# Fitting a nanobody to the Drosophila phosphatase primo-2

The starting design was a 120-residue nanobody (VHH) for which modelling found no reliable position on its target, low molecular weight phosphotyrosine protein phosphatase 2 (primo-2) of Drosophila melanogaster. All structures and binding outcomes described here were computed rather than measured.

Target sequence: MGKRSQKSSVLMVCVGNLCRSPIAEAVMRDLVARAGLQGEWHVESAGIEDWHSGHQPDERALNVLARHNIEYNGKARVLAPEDFLEFDYIFAMDLSNLAALRRMAPKGTTAKLLILGNFGLKPDERIIEDPYYDIGEASFEEIYRQCSIACRNFLKQARLKQIM

Starting design: EVQLVESGGGLVQPGGSLTLSCAASGSTFSRYALAWYRQAPGKKRELVAGITSGGRTVYMDSVKGRFTISRDNAKNSVYLQMNSLRAEDTAVYYCAAHTWSEPYGRLDYWGQGTLVTVSS

Predicted structure:
Amino acid sequence: MGKRSQKSSVLMVCVGNLCRSPIAEAVMRDLVARAGLQGEWHVESAGIEDWHSGHQPDERALNVLARHNIEYNGKARVLAPEDFLEFDYIFAMDLSNLAALRRMAPKGTTAKLLILGNFGLKPDERIIEDPYYDIGEASFEEIYRQCSIACRNFLKQARLKQIM
Amino acid sequence: EVQLVESGGGLVQPGGSLTLSCAASGSTFSRYALAWYRQAPGKKRELVAGITSGGRTVYMDSVKGRFTISRDNAKNSVYLQMNSLRAEDTAVYYCAAHTWSEPYGRLDYWGQGTLVTVSS
Repeated sequence: MGKRSQKSSVLMVCVGNLCRSPIAEAVMRDLVARAGLQGEWHVESAGIEDWHSGHQPDERALNVLARHNIEYNGKARVLAPEDFLEFDYIFAMDLSNLAALRRMAPKGTTAKLLILGNFGLKPDERIIEDPYYDIGEASFEEIYRQCSIACRNFLKQARLKQIM
Repeated sequence: EVQLVESGGGLVQPGGSLTLSCAASGSTFSRYALAWYRQAPGKKRELVAGITSGGRTVYMDSVKGRFTISRDNAKNSVYLQMNSLRAEDTAVYYCAAHTWSEPYGRLDYWGQGTLVTVSS
């Protein structure tokens, strides 16, 4: 059993890959790095819609990440059928995202399609809402908080299963 | 650059209807995400409805079922049909365009606003 063939992989998904999923990706990647697990985890993000492929995230997302000392250099990309076979976990931010993932998943999908907020967030906070039309950065800071809790709880749970 | 001009505001009775229009100048209207925001006295400006370049819509909860956003790319216009109006809908309504420009990232353009007053 090769360690690279057993590398855990996470894909964070929102509609445009500009606001929520880049934050979730950045937070998860940062947590993995801080735990010394870069060789064991692969993290990406993607969008359901092909609106802005190739573009950097919303500057508000980048500003919130920078305030928390996280750099992000990723660019938006659209979700591809191969992702459902190549990733172990595909995380939706909200129920609309999850419904879209389920509709898009090809026959033979091996990825687990999950709501990110189900990991450690209170019931009334489990939906990570689309901030695209919000004014200012407050909703982006809230998304950062939600992602931080959820990614930390997910990583803890995943590592316990790997040990056991 | 784009300029946005709202029209259609006015005084209306509770239960009435009103259509807001926003005309845009500029050559890339079809690429913008468009939205209506409103600001009541003493309150922060809040999203009312949005529509992406691909036509996907979003609405604040209190207006769902009563308001409809639409766009007409041939006329460079976005509309807000407001039905079953309530006193709480009283606000200045703003048209906004959100776009992406390399290397500047997200750019937002705002109209000057149009007043909607719902009063008996």

Residues are numbered sequentially along each chain, not by an antibody scheme. Each trial edited the best design so far, called the incumbent.

## 1. Leu107 to Thr

The complex bearing Leu107 to Thr, in the binder's CDR3, was predicted to be just as poor as the starting one. Neither design settled into a dependable pose, so contacts could not be compared. The starting design remained the incumbent.

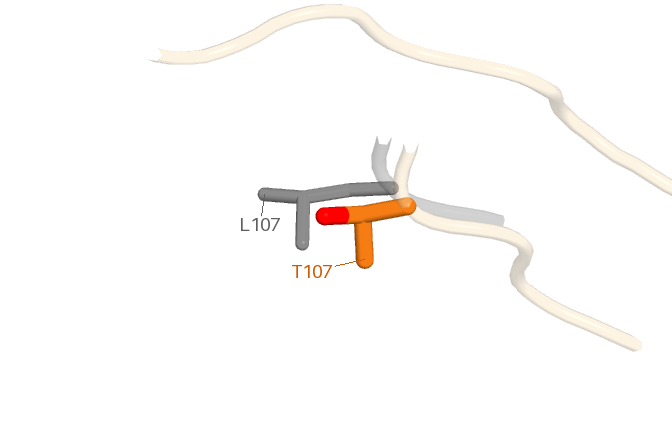
Leu107 to Thr is shown with the old side chain gray and the new one orange; target residues, blue in the close-ups, are too distant to appear here. Each close-up shows one of several predicted models, with close polar atoms joined by dashes; the discussion ignores those that don't recur across predictions.

## 2. Arg56 to Lys

Were Arg56 to Lys adopted in CDR2, the target was expected to be held equally poorly. The edit kept the positive charge on a smaller head group, and the binder's placement stayed uncertain. It was dropped.

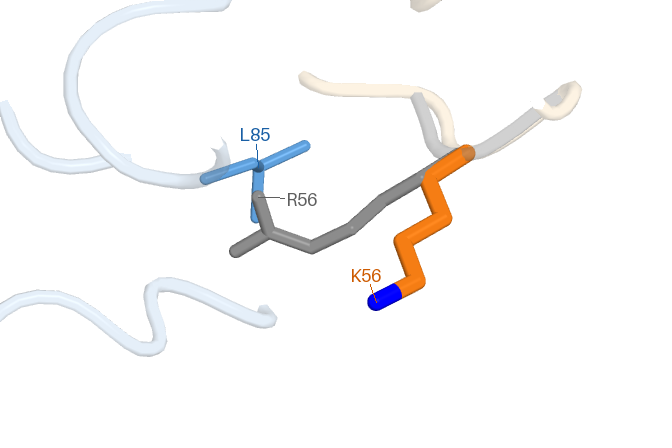
Arg56 to Lys is shown with target Leu85, the old binder laid onto the new pose.

## 3. Ser53 to Tyr, Val58 to Arg, Leu107 to Thr

When Ser53 to Tyr, Val58 to Arg and Leu107 to Thr were introduced, predicted binding improved. A defined pose emerged, in which CDR2 touched two target loops: Tyr53 lay against target Trp51, while Arg58 hydrogen-bonded to the backbone of target Asp130 and rested on target Tyr133.

Thr107 made no lasting contact and had not helped alone. The two longer CDR2 side chains were therefore the likelier contributors, although neither was tested separately. All three edits were carried forward.

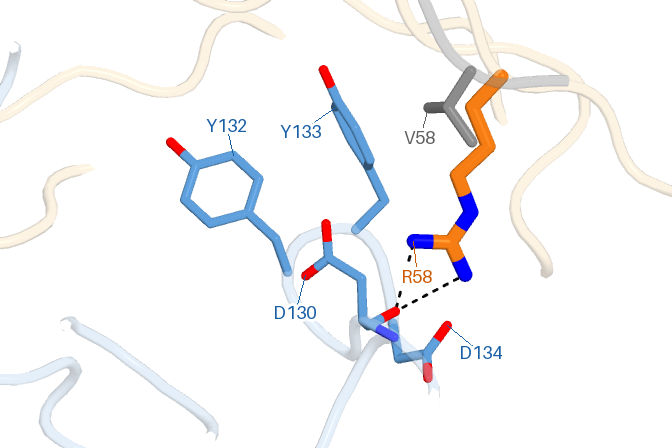
Val58 to Arg is shown with target Asp130, Tyr132, Tyr133 and Asp134.

## 4. Arg31 to Ile, Ala33 to Ser, Tyr104 to Ser

The complex bearing Arg31 to Ile and Ala33 to Ser in CDR1, with Tyr104 to Ser in CDR3, was predicted to be far tighter than the incumbent's. Ala33 had simply leaned on target Tyr132; serine hydrogen-bonded to it and also touched target Tyr133. Positions 31 and 104 stayed peripheral, the first grazing target Trp51, the second target Gln56 and now Glu59.

Elsewhere, binder Tyr32 gained packing against target Trp51 and His52, and the backbone of binder Ile51 bonded to Tyr133, while binder Thr52 left Trp51. This suggested a broader reseating, attributable to no single edit. All three were kept.

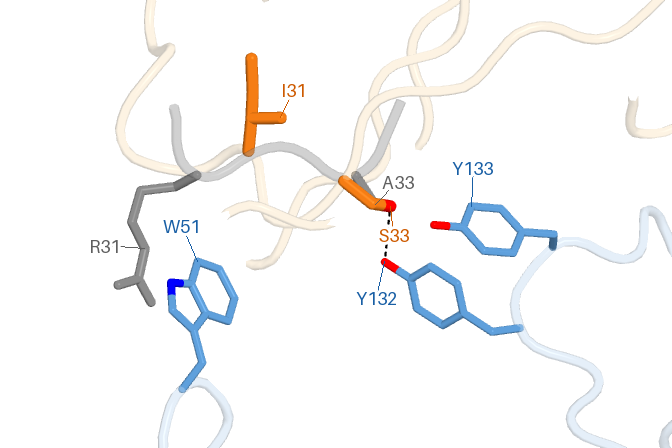
Ala33 to Ser and Arg31 to Ile are shown with target Trp51, Tyr132 and Tyr133.

## 5. Phe29 to Val, Ser30 to Arg, Arg58 to Lys, Met60 to Ala

With Phe29 to Val, Ser30 to Arg, Arg58 to Lys and Met60 to Ala adopted, the target was expected to be held about equally tightly. In CDR1, Arg30 lay against target Trp51, which serine had only brushed. Lys58 stayed on target Tyr133 but lacked arginine's salt bridge and backbone hydrogen bond to target Asp130. Positions 29 and 60 had no steady contact before or after.

Binder Trp100 shifted from target His52 to Gln56, and binder Ser33 lost its bond to target Tyr132. Gains and losses may have cancelled, and the incumbent stood.

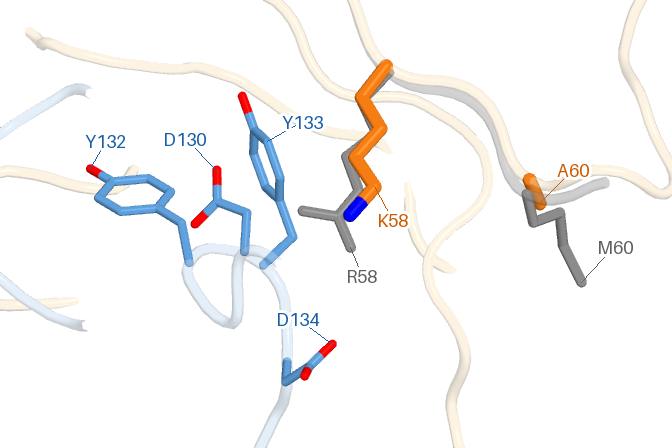
Arg58 to Lys and Met60 to Ala are shown with target Asp130, Tyr132, Tyr133 and Asp134.

## 6. Ser30 to Arg, Arg58 to Lys, Met60 to Ala, Ser104 to His

When Ser30 to Arg, Arg58 to Lys, Met60 to Ala and Ser104 to His were introduced, modelled binding improved. Arg30 again met target Trp51, whose broad ring suits a long cationic side chain. This time Lys58 kept the hydrogen bond to the target's Asp130 backbone, though not the salt bridge. Binder Ser33 moved its hydrogen bond from target Tyr132 to Tyr133.

His104, like serine, only skimmed target Gln56 and Glu59, and framework Ala60 made no steady contact. The advantage over trial 5 could have come from histidine, from retaining Phe29, or both. This design became the incumbent.

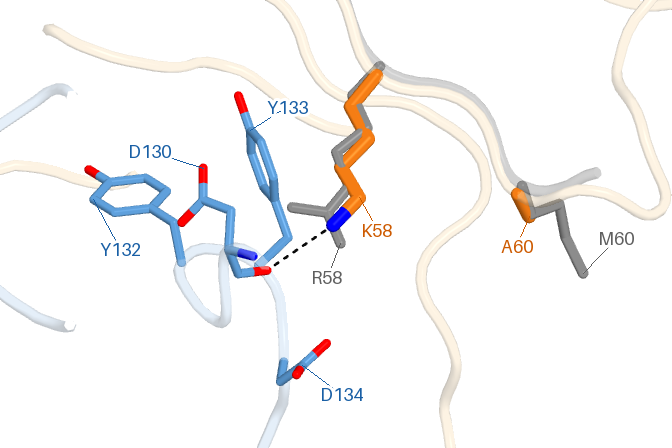
Arg58 to Lys and Met60 to Ala appear with target Asp130, Tyr132, Tyr133 and Asp134.

## 7. Ser33 to Ala, Gly54 to Ser, Ala60 to Met

The complex bearing Ser33 to Ala, Gly54 to Ser and Ala60 to Met was predicted to be about as tight as the incumbent's. Ala33 gave up the hydrogen bond to target Tyr133 but still sat against that residue. Ser54, in CDR2, just reached target Glu49, and Met60 found no lasting partner. The hydroxyl at position 33 thus seemed dispensable, unless the other edits masked its loss. None was kept.

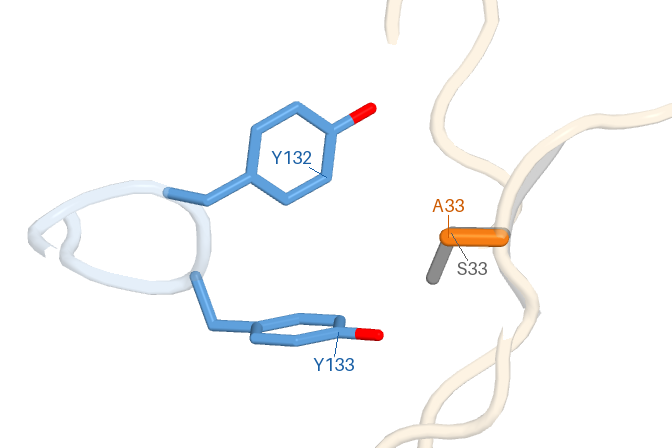
Ser33 to Ala is shown with target Tyr132 and Tyr133.

## 8. Phe29 to Val, Ala60 to Met

Were Phe29 to Val and Ala60 to Met adopted, the target was expected to be held more weakly. Neither position engaged the target steadily, so the effect was presumably indirect. Binder Lys58 lost its bond to the target's Asp130 backbone, and binder Ser33 switched its bond from target Tyr133 to Tyr132. The pair was discarded.

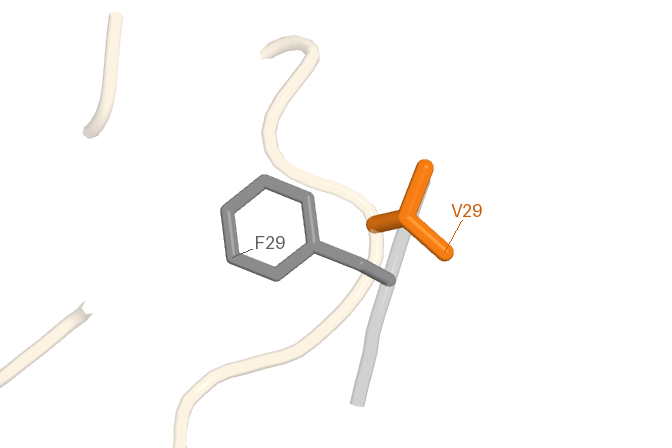
Phe29 to Val is shown, with no target residue near enough to draw.

## 9. Phe29 to Val

When Phe29 to Val alone was introduced, predicted binding weakened. Neither side chain made a stable target contact. Binder Ser33 lost its bond to target Tyr133, yet binder Arg56 gained contact with target Val15, and binder Trp100 with target His55 and Gln56, so the contacts did not clearly explain the decline. The smaller residue may have altered how CDR1 was supported. The incumbent was retained.

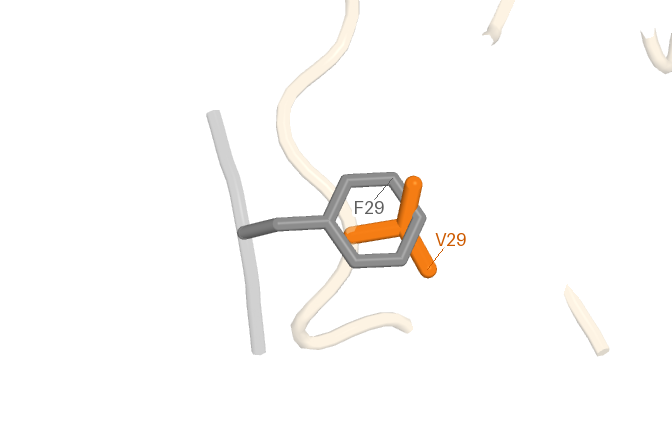
Phe29 to Val appears without target residues, none being close enough.

## 10. Tyr32 to Ile

The complex bearing Tyr32 to Ile, in CDR1, was predicted to be far looser. Tyrosine had spanned two target loops, its hydroxyl able to bond with Glu49 while the residue contacted Trp51, His52 and Tyr132. Isoleucine, shorter and without ring or hydroxyl, kept only Trp51 and His52.

Neighbours shifted too: binder Arg30 lost target Trp51 as binder Thr52 gained it, and binder Ser33 moved from target Tyr133 to Tyr132. Hydrophobic bulk alone apparently could not replace tyrosine's reach and polarity, and Tyr32 stayed.

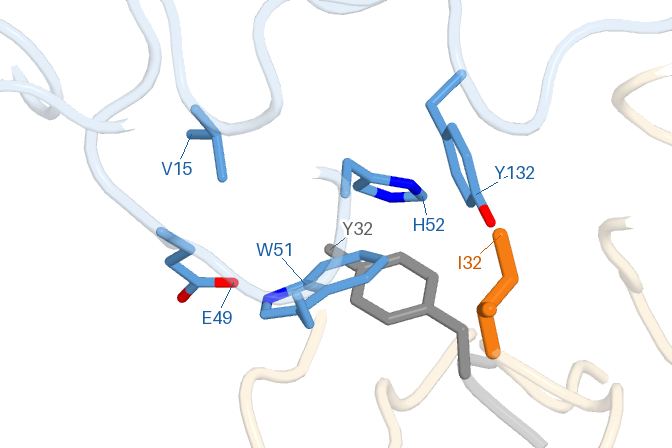
Tyr32 to Ile is shown with target Val15, Glu49, Trp51, His52 and Tyr132.

## 11. Phe29 to Val, Ser33 to Ala

With Phe29 to Val and Ser33 to Ala adopted, the target was expected to be held slightly more tightly. Ala33 remained against target Tyr133 without serine's hydrogen bond, and Val29 had no steady contact, so the contacts left the small gain unexplained. Since valine alone had been unfavorable, its effect appeared to depend on the residue at position 33. Both edits were carried forward.

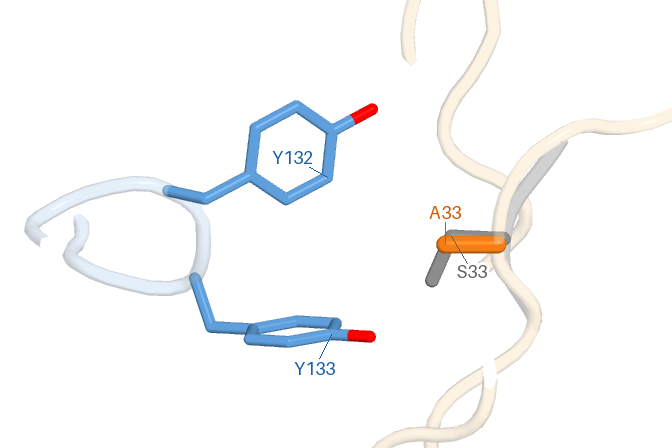
Ser33 to Ala appears beside target Tyr132 and Tyr133.

## 12. Gly50 to Phe, Thr52 to Phe, Arg106 to Tyr

When Gly50 to Phe, Thr52 to Phe and Arg106 to Tyr were introduced, predicted binding was greatly weakened, and the binder could no longer be placed reliably. In CDR3, Arg106 had formed a salt bridge with target Asp58 and bonded to the backbone of target Tyr132, despite the nearby positive charge of target Arg60. In CDR2, Gly50 and Thr52 had lightly touched target Tyr133, and Thr52 also Glu49.

Tyrosine could not supply the salt bridge, and two phenyl rings may have crowded the interface, but these causes could not be separated. All three edits were dropped.

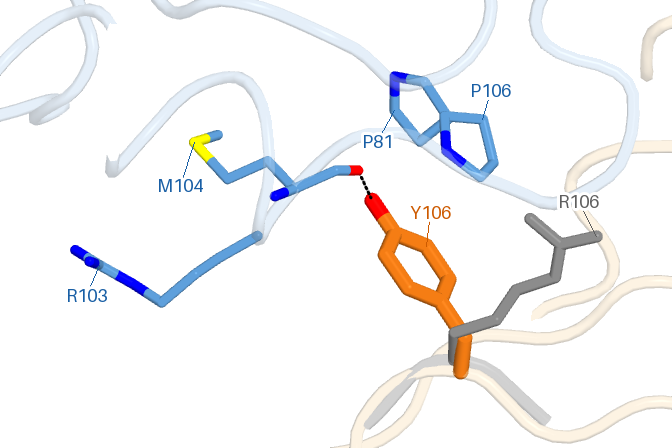
Arg106 to Tyr is shown with target Pro81, Arg103, Met104 and Pro106, the old binder laid onto the new pose.

## 13. Trp100 to Leu

The complex bearing Trp100 to Leu, in CDR3, was predicted to be looser. Tryptophan had covered target His55 and Gln56, whereas leucine met His52 and His55. Binder Ala33 gained contact with target Tyr132, but binder Arg106 lost its packing against target Asp58. The large, flat indole probably fitted this polar loop better than a branched aliphatic group, and it was retained.

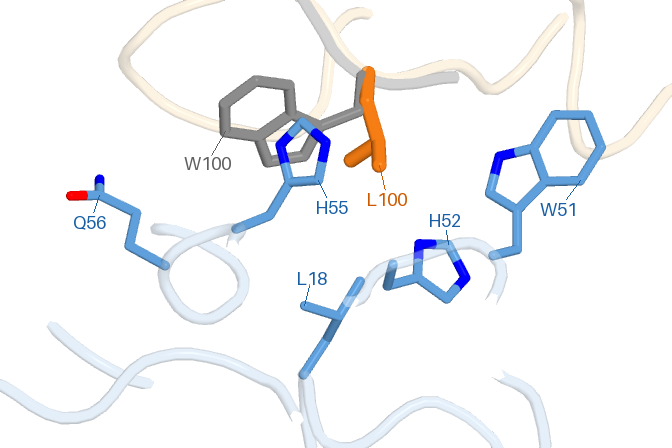
Trp100 to Leu is shown with target Leu18, Trp51, His52, His55 and Gln56.

## 14. Ala60 to Met, Gly105 to Ala

Were Ala60 to Met and Gly105 to Ala adopted, the target was expected to be held more weakly. In CDR3, Ala105 pressed on target Gln56, which glycine had only grazed, while Met60 again lacked a steady partner. Binder Ala33 gained contact with target Tyr132, and binder Trp100 with target Leu18 and His52.

However, binder Lys58 lost its bond to the target's Asp130 backbone, and binder Arg106 its packing against target Asp58. Those losses may have outweighed the additions, though neither edit was isolated. The incumbent stood.

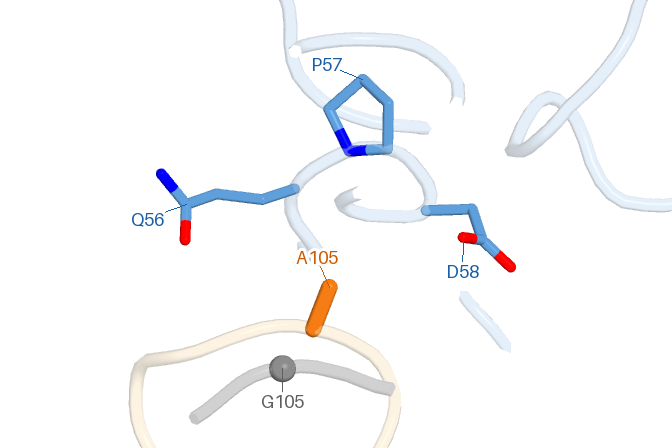
Gly105 to Ala is shown with target Gln56, Pro57 and Asp58.

## The resulting design and the target's preferences

The best design overall came from trial 11, with a confidently modelled interface and predicted binding far better than at the start. It differed from the starting design by Val29, Arg30, Ile31, Tyr53, Lys58, Ala60, His104 and Thr107.

Final design: EVQLVESGGGLVQPGGSLTLSCAASGSTVRIYALAWYRQAPGKKRELVAGITYGGRTKYADSVKGRFTISRDNAKNSVYLQMNSLRAEDTAVYYCAAHTWSEPHGRTDYWGQGTLVTVSS

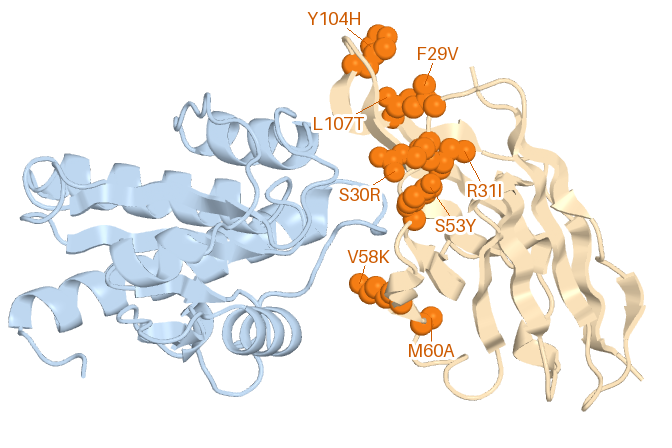
The whole final complex is shown with the target pale blue, the binder pale orange and the side chains that differ from the start as orange spheres.

The predictions favored a binder that gripped the aromatic residues of two target loops. Around target Trp51, they favored tyrosine at binder position 32, accompanied by a long side chain at 30 and an aromatic one at 53, with Arg56 pairing with target Glu49. Around target Tyr132 and Tyr133, they favored a small residue at 33 and a long, basic one at 58 that could reach the Asp130 backbone. Binder Ala35, Tyr37, Leu47, His98 and the Ile51 backbone also met Tyr133, but were never varied. In CDR3, the favored designs kept Trp100 against target His55 and Gln56, and Arg106 opposite target Asp58.

The predictions disfavored the aliphatic replacements tried for Tyr32 and Trp100. They also disfavored two combinations: bulky rings at 50 and 52 with loss of Arg106, and Met60 with Ala105. Added contacts did not reliably improve predicted binding, and position 29, outside the interface, had to be judged together with the rest of its loop.